# Reworking a Nanobody Interface on an Ester Cyclase, One Trial at a Time

The target was an ester cyclase from Hyphomicrobiales, possibly one domain of a longer protein.

Target sequence: MSITDNKALVARFYEAFNTDNADIFRTVLSPVWTDHPEAPGQIPGPEGLIGVVGTFRKAFEGLHITPEQVVAEADHVVVRIRLEGHHIKDFYGHAPSGKHAVFHGMDMHRIENGAIAETWHFEDFSSLVT

The binder was a nanobody of 121 residues, a single antibody domain that reaches its target mainly through loops called CDRs. Residues are numbered sequentially along each chain.

Starting binder sequence: EVQLVESGGGLVQAGGFLRLSCELRGSTFSDYAMAWFRQAPGKEREFVAGMYRSPYYAEFVKGRFTISRDNAKSTVYLQMSSLKPEDTAIYFCARSSKTYFLNDEDFYDYWGRGTQVTVSS

In silico complex, binder last:
Amino acid sequence: MSITDNKALVARFYEAFNTDNADIFRTVLSPVWTDHPEAPGQIPGPEGLIGVVGTFRKAFEGLHITPEQVVAEADHVVVRIRLEGHHIKDFYGHAPSGKHAVFHGMDMHRIENGAIAETWHFEDFSSLVT
Amino acid sequence: EVQLVESGGGLVQAGGFLRLSCELRGSTFSDYAMAWFRQAPGKEREFVAGMYRSPYYAEFVKGRFTISRDNAKSTVYLQMSSLKPEDTAIYFCARSSKTYFLNDEDFYDYWGRGTQVTVSS
Repeated sequence: MSITDNKALVARFYEAFNTDNADIFRTVLSPVWTDHPEAPGQIPGPEGLIGVVGTFRKAFEGLHITPEQVVAEADHVVVRIRLEGHHIKDFYGHAPSGKHAVFHGMDMHRIENGAIAETWHFEDFSSLVT
Repeated sequence: EVQLVESGGGLVQAGGFLRLSCELRGSTFSDYAMAWFRQAPGKEREFVAGMYRSPYYAEFVKGRFTISRDNAKSTVYLQMSSLKPEDTAIYFCARSSKTYFLNDEDFYDYWGRGTQVTVSS
């Protein structure tokens, strides 16, 4: 699989996030996909991610992820992301601010057998703590 | 047919400013990322700025250029200031495919013909 094919697969992951499309997630993620770190209570595979995105969307109205920059080599795709939305409900114990929130982050996806097999991610959620 | 029509290029002295405009015709606008790329003679085309909801800029133009969009007019803008001779290039407007990375030209499916920007010292 080419680097271009790997990037296209990952771009569909962000489309699925932005459209809340469970079927696209099931198509682009391995059935045994693993997430690093896992959210509290997240199960493995696409169903775990669908649940996490649902939780995120309940708490943040107008939730959107922008894939700003991509770097790819071999079977890995790294994306710099911007997450944003209006914080209107509790999110993992954090009371809603009622404000537009922005979170910067990075995702690294490993591609195997035409699917995203594994994702490492870090987001700066520090605005939620203070 | 889908068309991107750039305007606003021209000759300007170093330190000057220009405002590029690009109107998208024949397509919905608000659902797509829009970007500016440029190509100097003998060089590969390179990303300048892009946005869907929020702007993102190449490092070489941060602080000097501002991208904005007007969804009602189906138009994206590039406000260029503190222009340098190195900014001399043909500037292309592009509309993303349904999936995108803002900085990756492979994820843009419609392109304007370009508008020349020439910065003299």

In the modelled complex, two loops did most of the work. CDR3 lay along a target helix, where Phe101 and Phe107 packed on nonpolar residues and the side chain of Lys7, and Asp104 formed a salt bridge with Lys7. The same loop reached the segment from target Thr66 to Val70, where Leu102 paired backbone to backbone with Pro67. CDR2 covered a more polar area: Arg53 and Tyr52 lay on target His64, Ser54 hydrogen-bonded to Arg82 and Glu84, and Tyr56 contacted Glu68, Gln69 and Arg80.

Everything reported here is computed, structures and outcomes alike: each verdict reflects how a structure prediction model rated the interface, and no assay was run. Each mutant was compared with the parent sequence, meaning the best design up to that point.

1. The Arg53Gly + Thr99Pro mutant was scored, and the predicted verdict was strongly detrimental, so the parent sequence stayed as it was. In the parent, Arg53 in CDR2 hydrogen-bonded to the backbone of target Gly62 and packed on His64 and Glu84, while Thr99 in CDR3 packed on target Ala11, Arg12 and Glu15. The model could not place either new residue with confidence. Glycine has no side chain to replace arginine's contacts, which may have contributed, but the two mutations were not separated here.

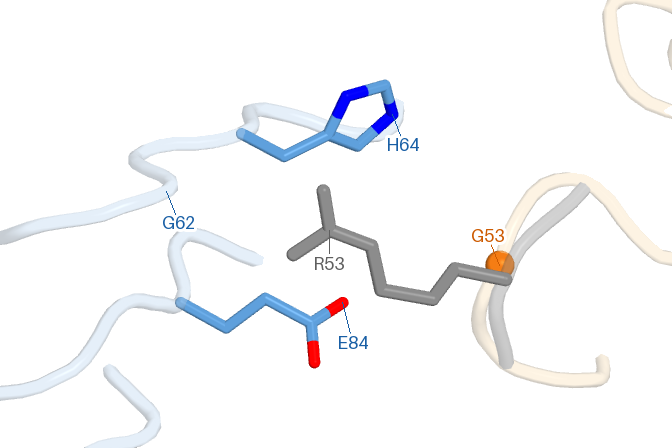
Arg53Gly in orange over the old arginine in gray, laid onto the earlier pose, with target residues Gly62, His64 and Glu84 in blue. Here and below, any dashes link polar atoms that lie close in one sampled model; the description keeps to bonds found in a majority of the models.

2. The computed annotation for Ser54Tyr + Asp104Glu was strongly affinity-reducing, and neither mutation was kept. Ser54, in CDR2, had hydrogen-bonded to target Arg82 and Glu84. Asp104, in CDR3, had formed a salt bridge with target Lys7 and packed on Val70. Neither replacement was placed reliably. Glutamate keeps aspartate's negative charge, so lost charge cannot explain the result; the greater bulk at both positions might, though the pair leaves the share of each unknown.

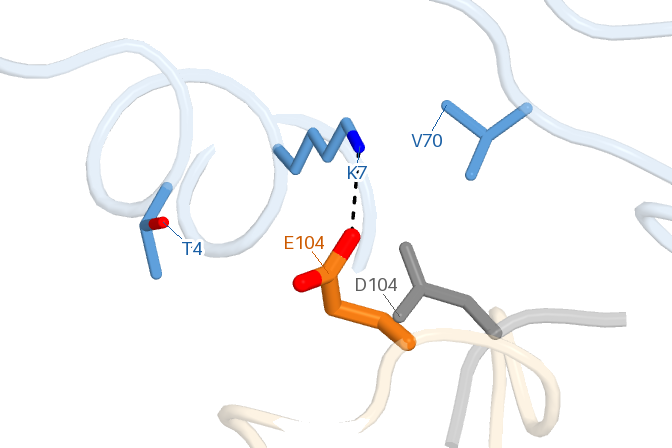
Asp104Glu, with target residues Thr4, Lys7 and Val70.

3. For Ser54Thr, the predicted binding call against the target was a large loss, and serine was retained. This mutation stood alone, so the effect belongs to position 54. The parent serine hydrogen-bonded to target Arg82 and Glu84 and packed on Arg82; the threonine had no dependable placement. Threonine still carries a hydroxyl group, so the likelier problem is its extra methyl group, which suggests little spare room.

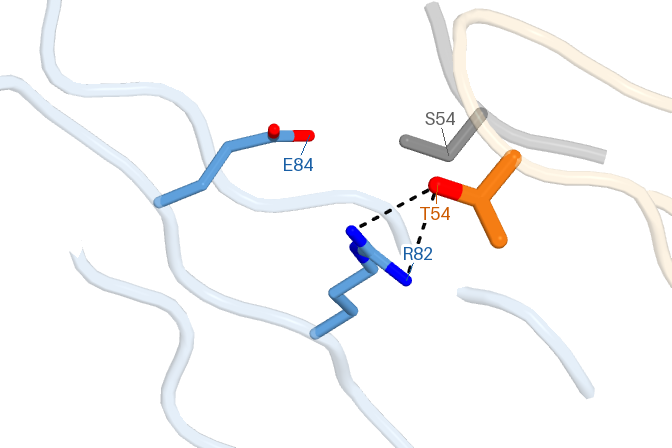
Ser54Thr, with target residues Arg82 and Glu84.

4. Set against the parent sequence, the Ser54Gln + Tyr100Leu mutant came out far worse by prediction and was dropped. Ser54 had the polar contacts with target Arg82 and Glu84 already described, and Tyr100, in CDR3, packed on target Pro67. Neither glutamine nor leucine was confidently positioned. Glutamine is polar but larger than serine, so size may again have counted at position 54. What leucine did at position 100 cannot be read from this pair.

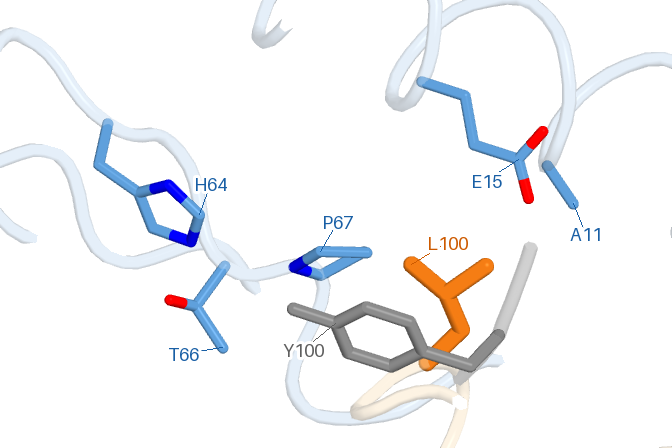
Tyr100Leu, with target residues Ala11, Glu15, His64, Thr66 and Pro67.

5. The Tyr56Trp + Asn103Gln mutant was expected to bind the target much less tightly than the parent sequence, which therefore stood. Tyr56, in CDR2, packed on target Glu68, Gln69 and Arg80 and hydrogen-bonded to the last two. Asn103, in CDR3, packed on Gln69, and its side chain hydrogen-bonded to the backbone of Val70. The model gave no trustworthy position for either replacement. Both new side chains are larger, which may have disturbed the fit, but the trial does not say at which position.

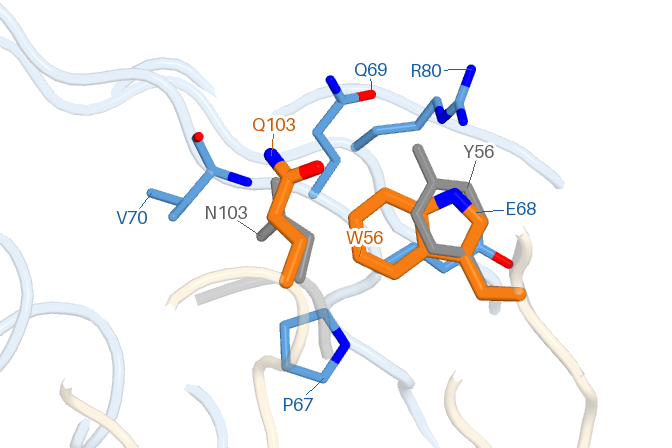
Tyr56Trp and Asn103Gln, laid onto the earlier pose, with target residues Pro67, Glu68, Gln69, Val70 and Arg80.

6. Introducing Tyr56Phe + Leu102Gln into the binder was predicted to lower its affinity for the target greatly, and both mutations were discarded. Phenylalanine keeps the aromatic ring of Tyr56 but lacks the hydroxyl group. Leu102, in CDR3, had packed on target Thr66 and Glu68 while its backbone paired with Pro67. Neither new residue was placed with confidence. Swapping a nonpolar side chain for a polar one at position 102 is a plausible cause, but so is the lost hydroxyl at 56, and the pair cannot decide between them.

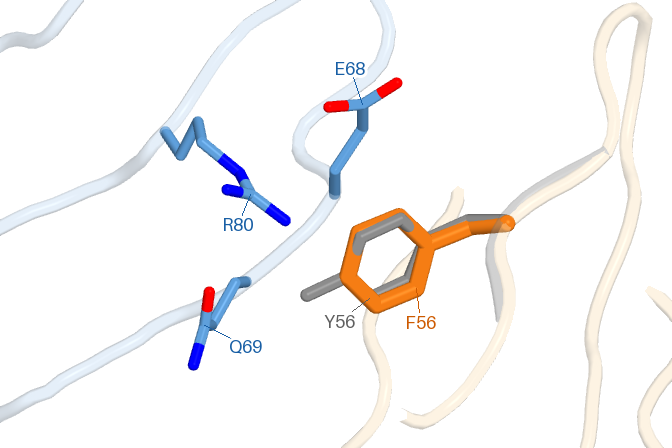
Tyr56Phe, laid onto the earlier pose, with target residues Glu68, Gln69 and Arg80.

7. The Leu102Arg mutant was scored, and the predicted verdict was strongly detrimental; leucine stayed. Here position 102 was tested alone. The parent leucine packed on target Thr66 and Glu68 and paired through its backbone with Pro67, whereas the arginine had no reliable pose. Arginine might have been expected to suit the nearby Glu68, yet its charge evidently did not compensate in the model, perhaps because the side chain is so much longer and more polar than leucine's.

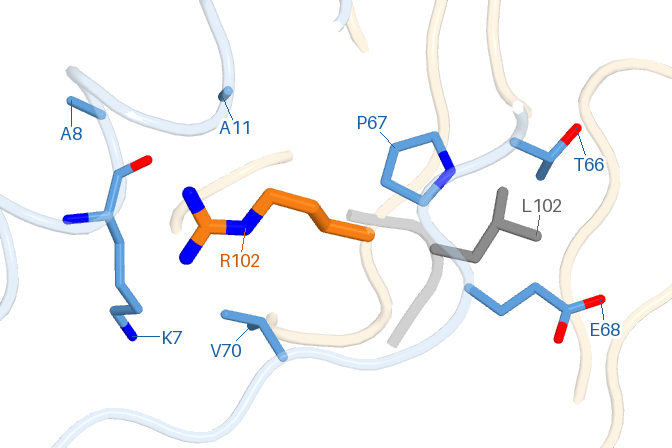
Leu102Arg, laid onto the earlier pose, with target residues including Thr66, Pro67 and Glu68.

8. The computed annotation for Thr99Pro was strongly affinity-reducing, and threonine was kept. This was the mutation from the first trial, now on its own, so it was harmful without any change at Arg53. Thr99 packed on target Ala11, Arg12 and Glu15, on the helix; the proline could not be positioned confidently. Proline restricts the backbone, which may have been incompatible with the shape of CDR3.

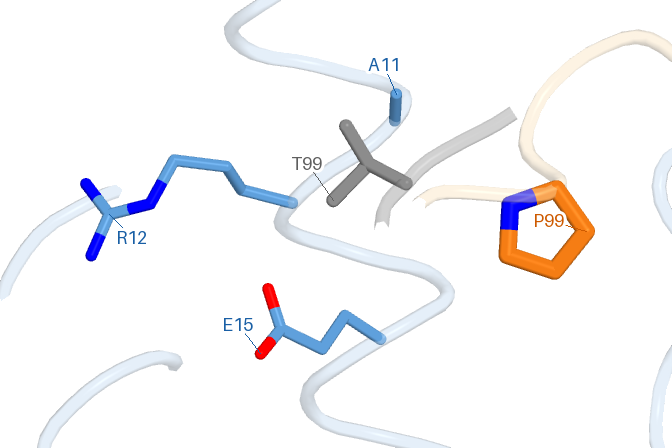
Thr99Pro, laid onto the earlier pose, with target residues Ala11, Arg12 and Glu15.

9. For Tyr52Leu, the predicted binding call against the target was a gain, and the mutation was carried forward into a new parent sequence. The parent tyrosine, in CDR2, packed on target His64. The leucine made only slight contact with that histidine, so the improvement came despite a weaker local contact. The contacts do not explain it; they show only that a large aromatic residue was not needed here.

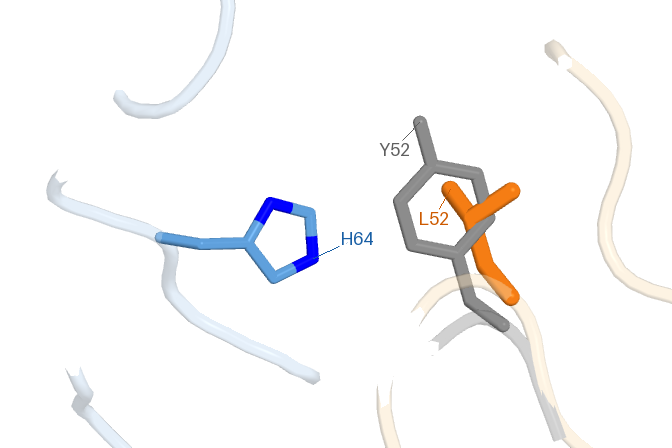
Tyr52Leu, with target residue His64.

10. Set against the new parent sequence, the Leu52Ile + Arg53Ala mutant came out far worse by prediction, and Leu52 and Arg53 both remained. Leu52 touched target His64 only lightly, while Arg53 packed on His64 and hydrogen-bonded to the backbone of Gly62. Neither replacement had a confident placement. Alanine is too short and nonpolar to replace arginine's contacts, making it the more likely cause, although the isoleucine cannot be cleared.

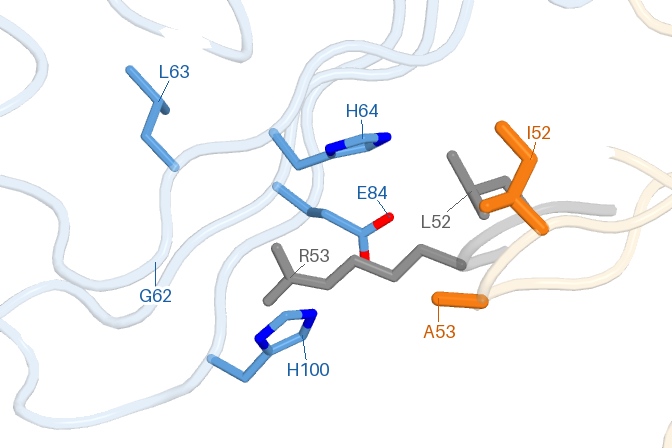
Leu52Ile and Arg53Ala, with target residues including Gly62, His64 and Glu84.

11. The Phe107Arg mutant was expected to bind the target much less tightly than the parent sequence, and phenylalanine was retained. Phe107, in CDR3, packed on target Lys7, Ala8 and Ala11. The arginine was not placed reliably. A positive charge close to Lys7 would be repelled, and that offers a reasonable explanation for this single mutation.

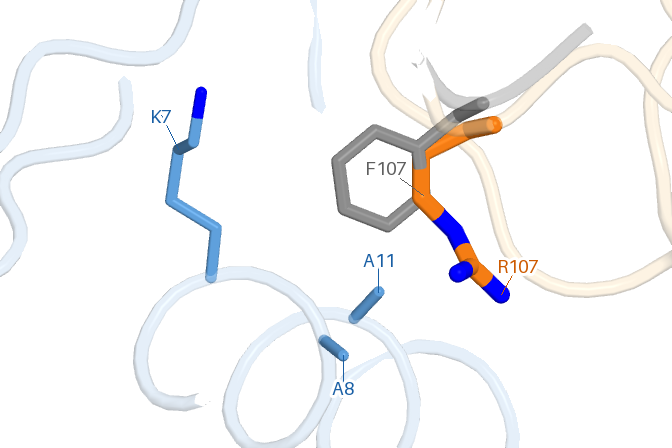
Phe107Arg, with target residues Lys7, Ala8 and Ala11.

12. Introducing Thr99Leu + Phe101Tyr into the binder was predicted to raise its affinity for the target, and both mutations were carried forward. Leu99 packed on the same target residues as the threonine had: Ala11, Arg12 and Glu15. Tyr101 kept its packing on Lys7, Ala11, Pro67, Val70 and Val79, lost contact with Val10 and Tyr14, and gained side-chain hydrogen bonds to the backbone of Lys7 and Ala11. Phe107 lost its contact with Ala11. The new hydrogen bonds may have outweighed these losses, but the gain belongs to the pair.

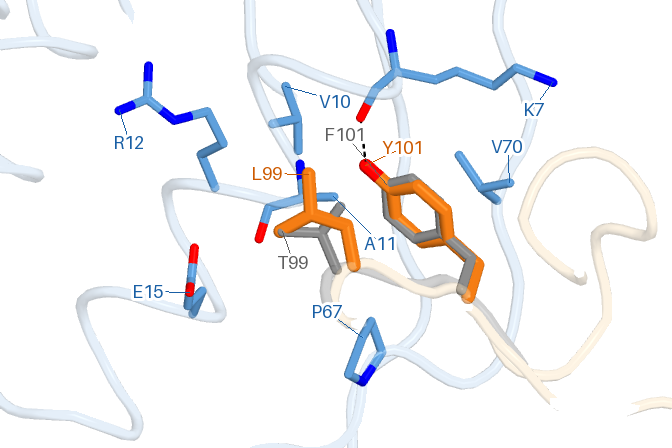
Thr99Leu and Phe101Tyr, with target residues including Lys7, Ala11, Glu15 and Pro67.

13. The Tyr101His + Asn103Pro mutant was scored, and the predicted verdict was strongly detrimental, so the parent sequence was unchanged. Tyr101 had just gained its hydrogen bonds to the helix backbone. Asn103 now paired backbone to backbone with target Glu68, besides packing on Gln69 and hydrogen-bonding to the backbone of Val70. Neither new residue was confidently placed. Proline has no backbone NH to offer and lacks asparagine's polar side chain, a likely handicap at 103, but the histidine may also have done harm.

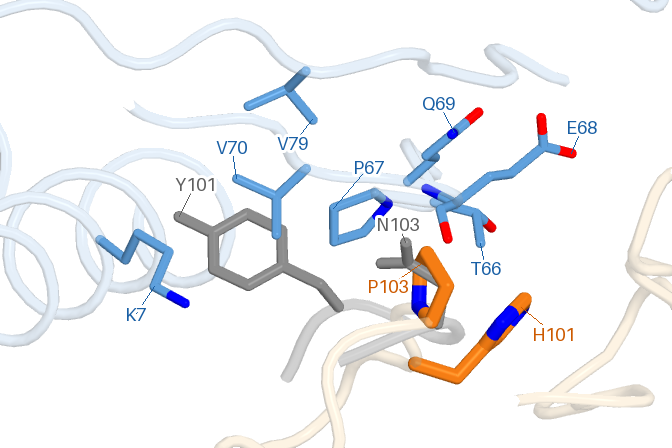
Tyr101His and Asn103Pro, laid onto the earlier pose, with target residues including Lys7, Glu68, Gln69 and Val70.

14. The computed annotation for Leu102Tyr + Phe107Ile was strongly affinity-reducing, and neither mutation was adopted. Leu102 packed on target Thr66 and Glu68, with backbone pairing to Pro67 and Glu68; Phe107 packed on Lys7 and Ala8. The model settled on no clear position for either replacement. Both remained largely nonpolar, so size and shape may have mattered as well as polarity, though the trial cannot separate the two positions.

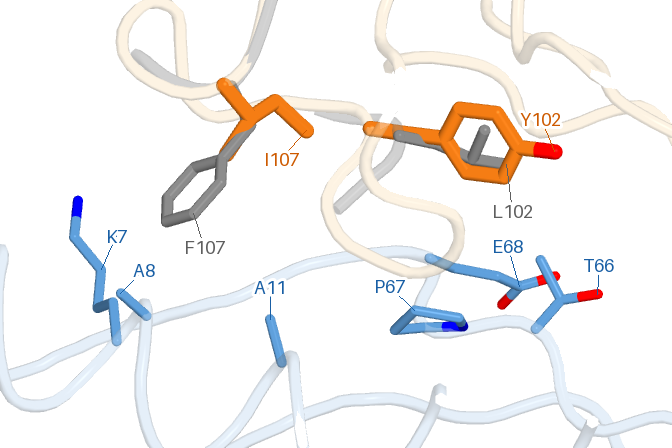
Leu102Tyr and Phe107Ile, laid onto the earlier pose, with target residues including Lys7, Ala8, Thr66 and Glu68.

15. For Ser54Glu + Tyr56Gln, the predicted binding call against the target was a large loss, and both parent residues stayed. This time the new side chains could be seen. Glu54 still packed on target Arg82 but no longer hydrogen-bonded to Arg82 or Glu84. Gln56 kept only Glu68, losing Gln69 and Arg80. A second negative charge near Glu84 was probably unfavorable, and the loss of the aromatic ring at 56 came with a smaller contact area.

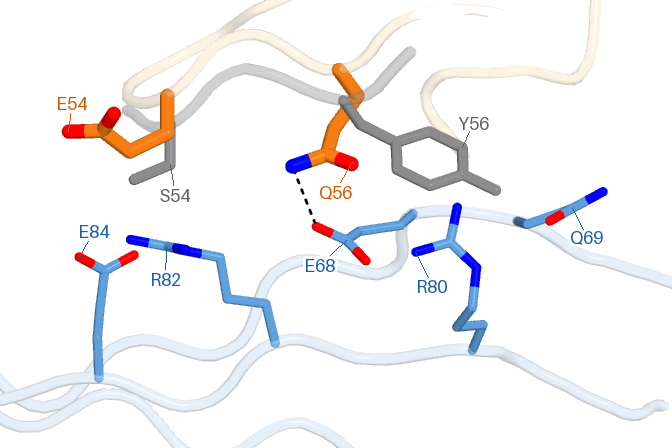
Ser54Glu and Tyr56Gln, with target residues Glu68, Gln69, Arg80, Arg82 and Glu84.

16. Set against the parent sequence, the Tyr100Gln + Asn103Met mutant came out far worse by prediction and was rejected. Tyr100 packed on target Pro67, and Asn103 combined backbone pairing to Glu68 with a side-chain hydrogen bond to the backbone of Val70. Neither replacement was reliably positioned. Methionine cannot make asparagine's side-chain hydrogen bond, which may account for part of the loss; the contribution of glutamine at position 100 remains open.

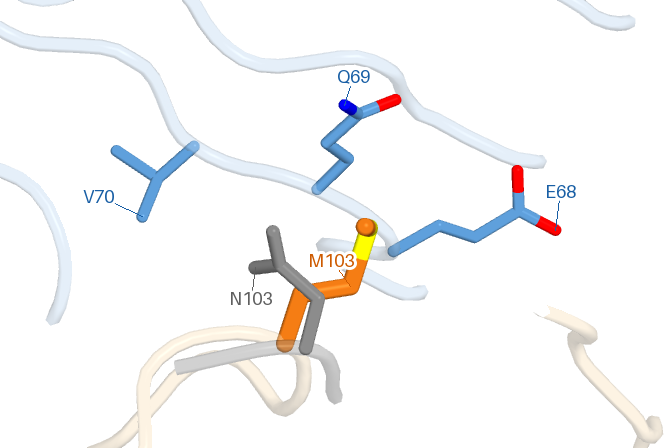
Asn103Met, laid onto the earlier pose, with target residues Glu68, Gln69 and Val70.

17. The Tyr56Phe + Lys98Arg mutant was expected to bind the target more tightly than the parent sequence, and both mutations were carried forward. Phe56 still packed on target Glu68, Gln69 and Arg80, giving up only the hydrogen bond to Gln69. Lys98, in CDR3, had made no steady contact with the target, whereas Arg98 packed on Glu15 and formed a salt bridge with it. That new pairing of opposite charges is the likelier source of the gain, though the mutations were not separated.

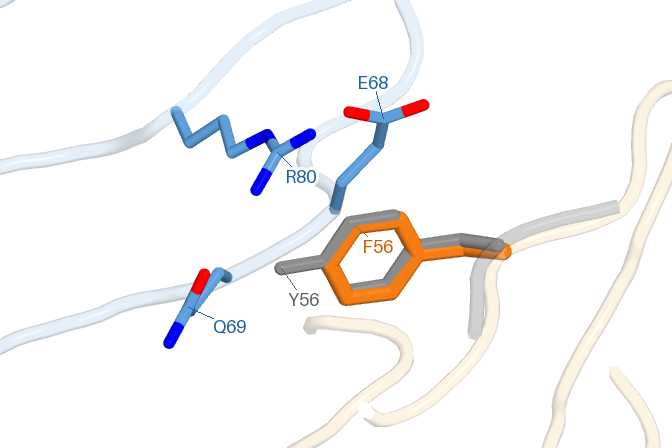
Tyr56Phe, with target residues Glu68, Gln69 and Arg80.

18. Introducing Leu102Val + Asp104Ser into the binder was predicted to lower its affinity for the target greatly, and the parent sequence was left intact. Leu102 supplied packing on target Thr66 and Glu68 plus backbone pairing, and Asp104 supplied the salt bridge with Lys7. Neither new residue had a confident pose. Serine carries no charge to pair with Lys7, a probable cause, but valine's smaller side chain may have contributed.

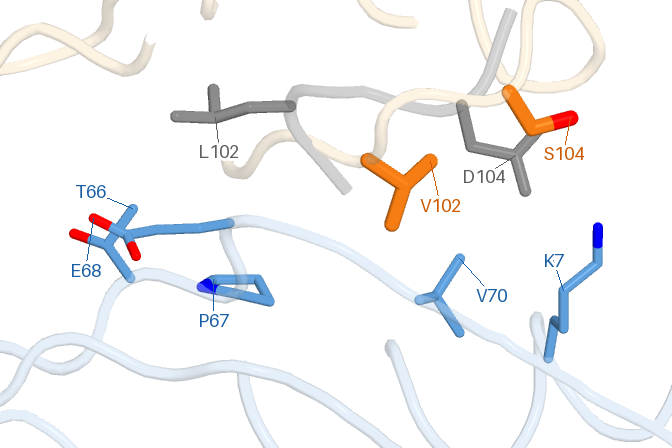
Leu102Val and Asp104Ser, laid onto the earlier pose, with target residues including Lys7, Thr66, Glu68 and Val70.

The best design overall was therefore the parent sequence left by the seventeenth trial, carrying Tyr52Leu, Tyr56Phe, Lys98Arg, Thr99Leu and Phe101Tyr. It was predicted to be far better than the starting design, with a confidently modelled interface.

Final binder sequence: EVQLVESGGGLVQAGGFLRLSCELRGSTFSDYAMAWFRQAPGKEREFVAGMLRSPFYAEFVKGRFTISRDNAKSTVYLQMSSLKPEDTAIYFCARSSRLYYLNDEDFYDYWGRGTQVTVSS

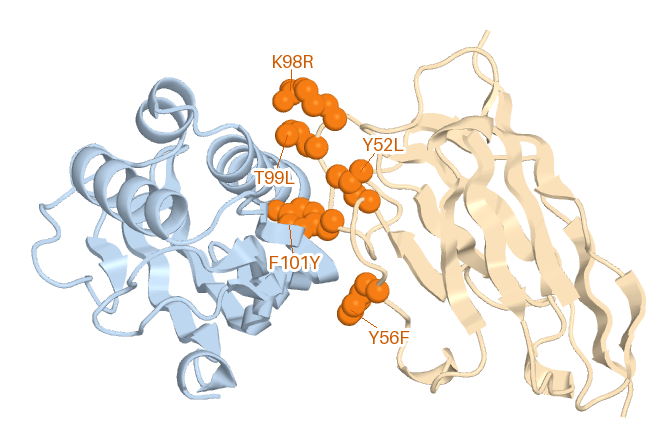
The whole final complex, with the target in pale blue, the binder in pale orange, and the side chains that differ from the start as orange spheres.

**What this target wants from a binder**

The predictions favored a CDR3 that joins the target's helix to its Thr66–Val70 segment. Facing the helix, they favored a nonpolar residue that is not proline at 99, tyrosine at 101 and phenylalanine at 107, where arginine was clearly harmful. Arginine at 98 appeared useful for its salt bridge with target Glu15, and aspartate at 104 for its salt bridge with Lys7, although neither was tested alone.

Against the Thr66–Val70 segment, leucine at 102 looked hard to replace. Arginine failed there by itself, and glutamine, tyrosine and valine failed alongside other mutations. Asparagine at 103 and tyrosine at 100 were also best left alone, with less certainty, since they were changed only in pairs.

In CDR2, the predictions favored a small polar serine at 54, where even threonine was costly. Arginine at 53 was probably worth keeping, though it too was changed only in company. Position 56 seemed to want an aromatic ring more than a hydroxyl group: phenylalanine was accepted in the final design, while tryptophan and glutamine appeared only in failing pairs. At 52, leucine was preferred to tyrosine for reasons the contacts do not show.

The broader lesson is to match charge to charge at target Glu15 and Lys7, to keep nonpolar side chains against the helix, and to avoid added bulk at position 54 and proline at 99. All of this remains a set of predictions until binding is measured.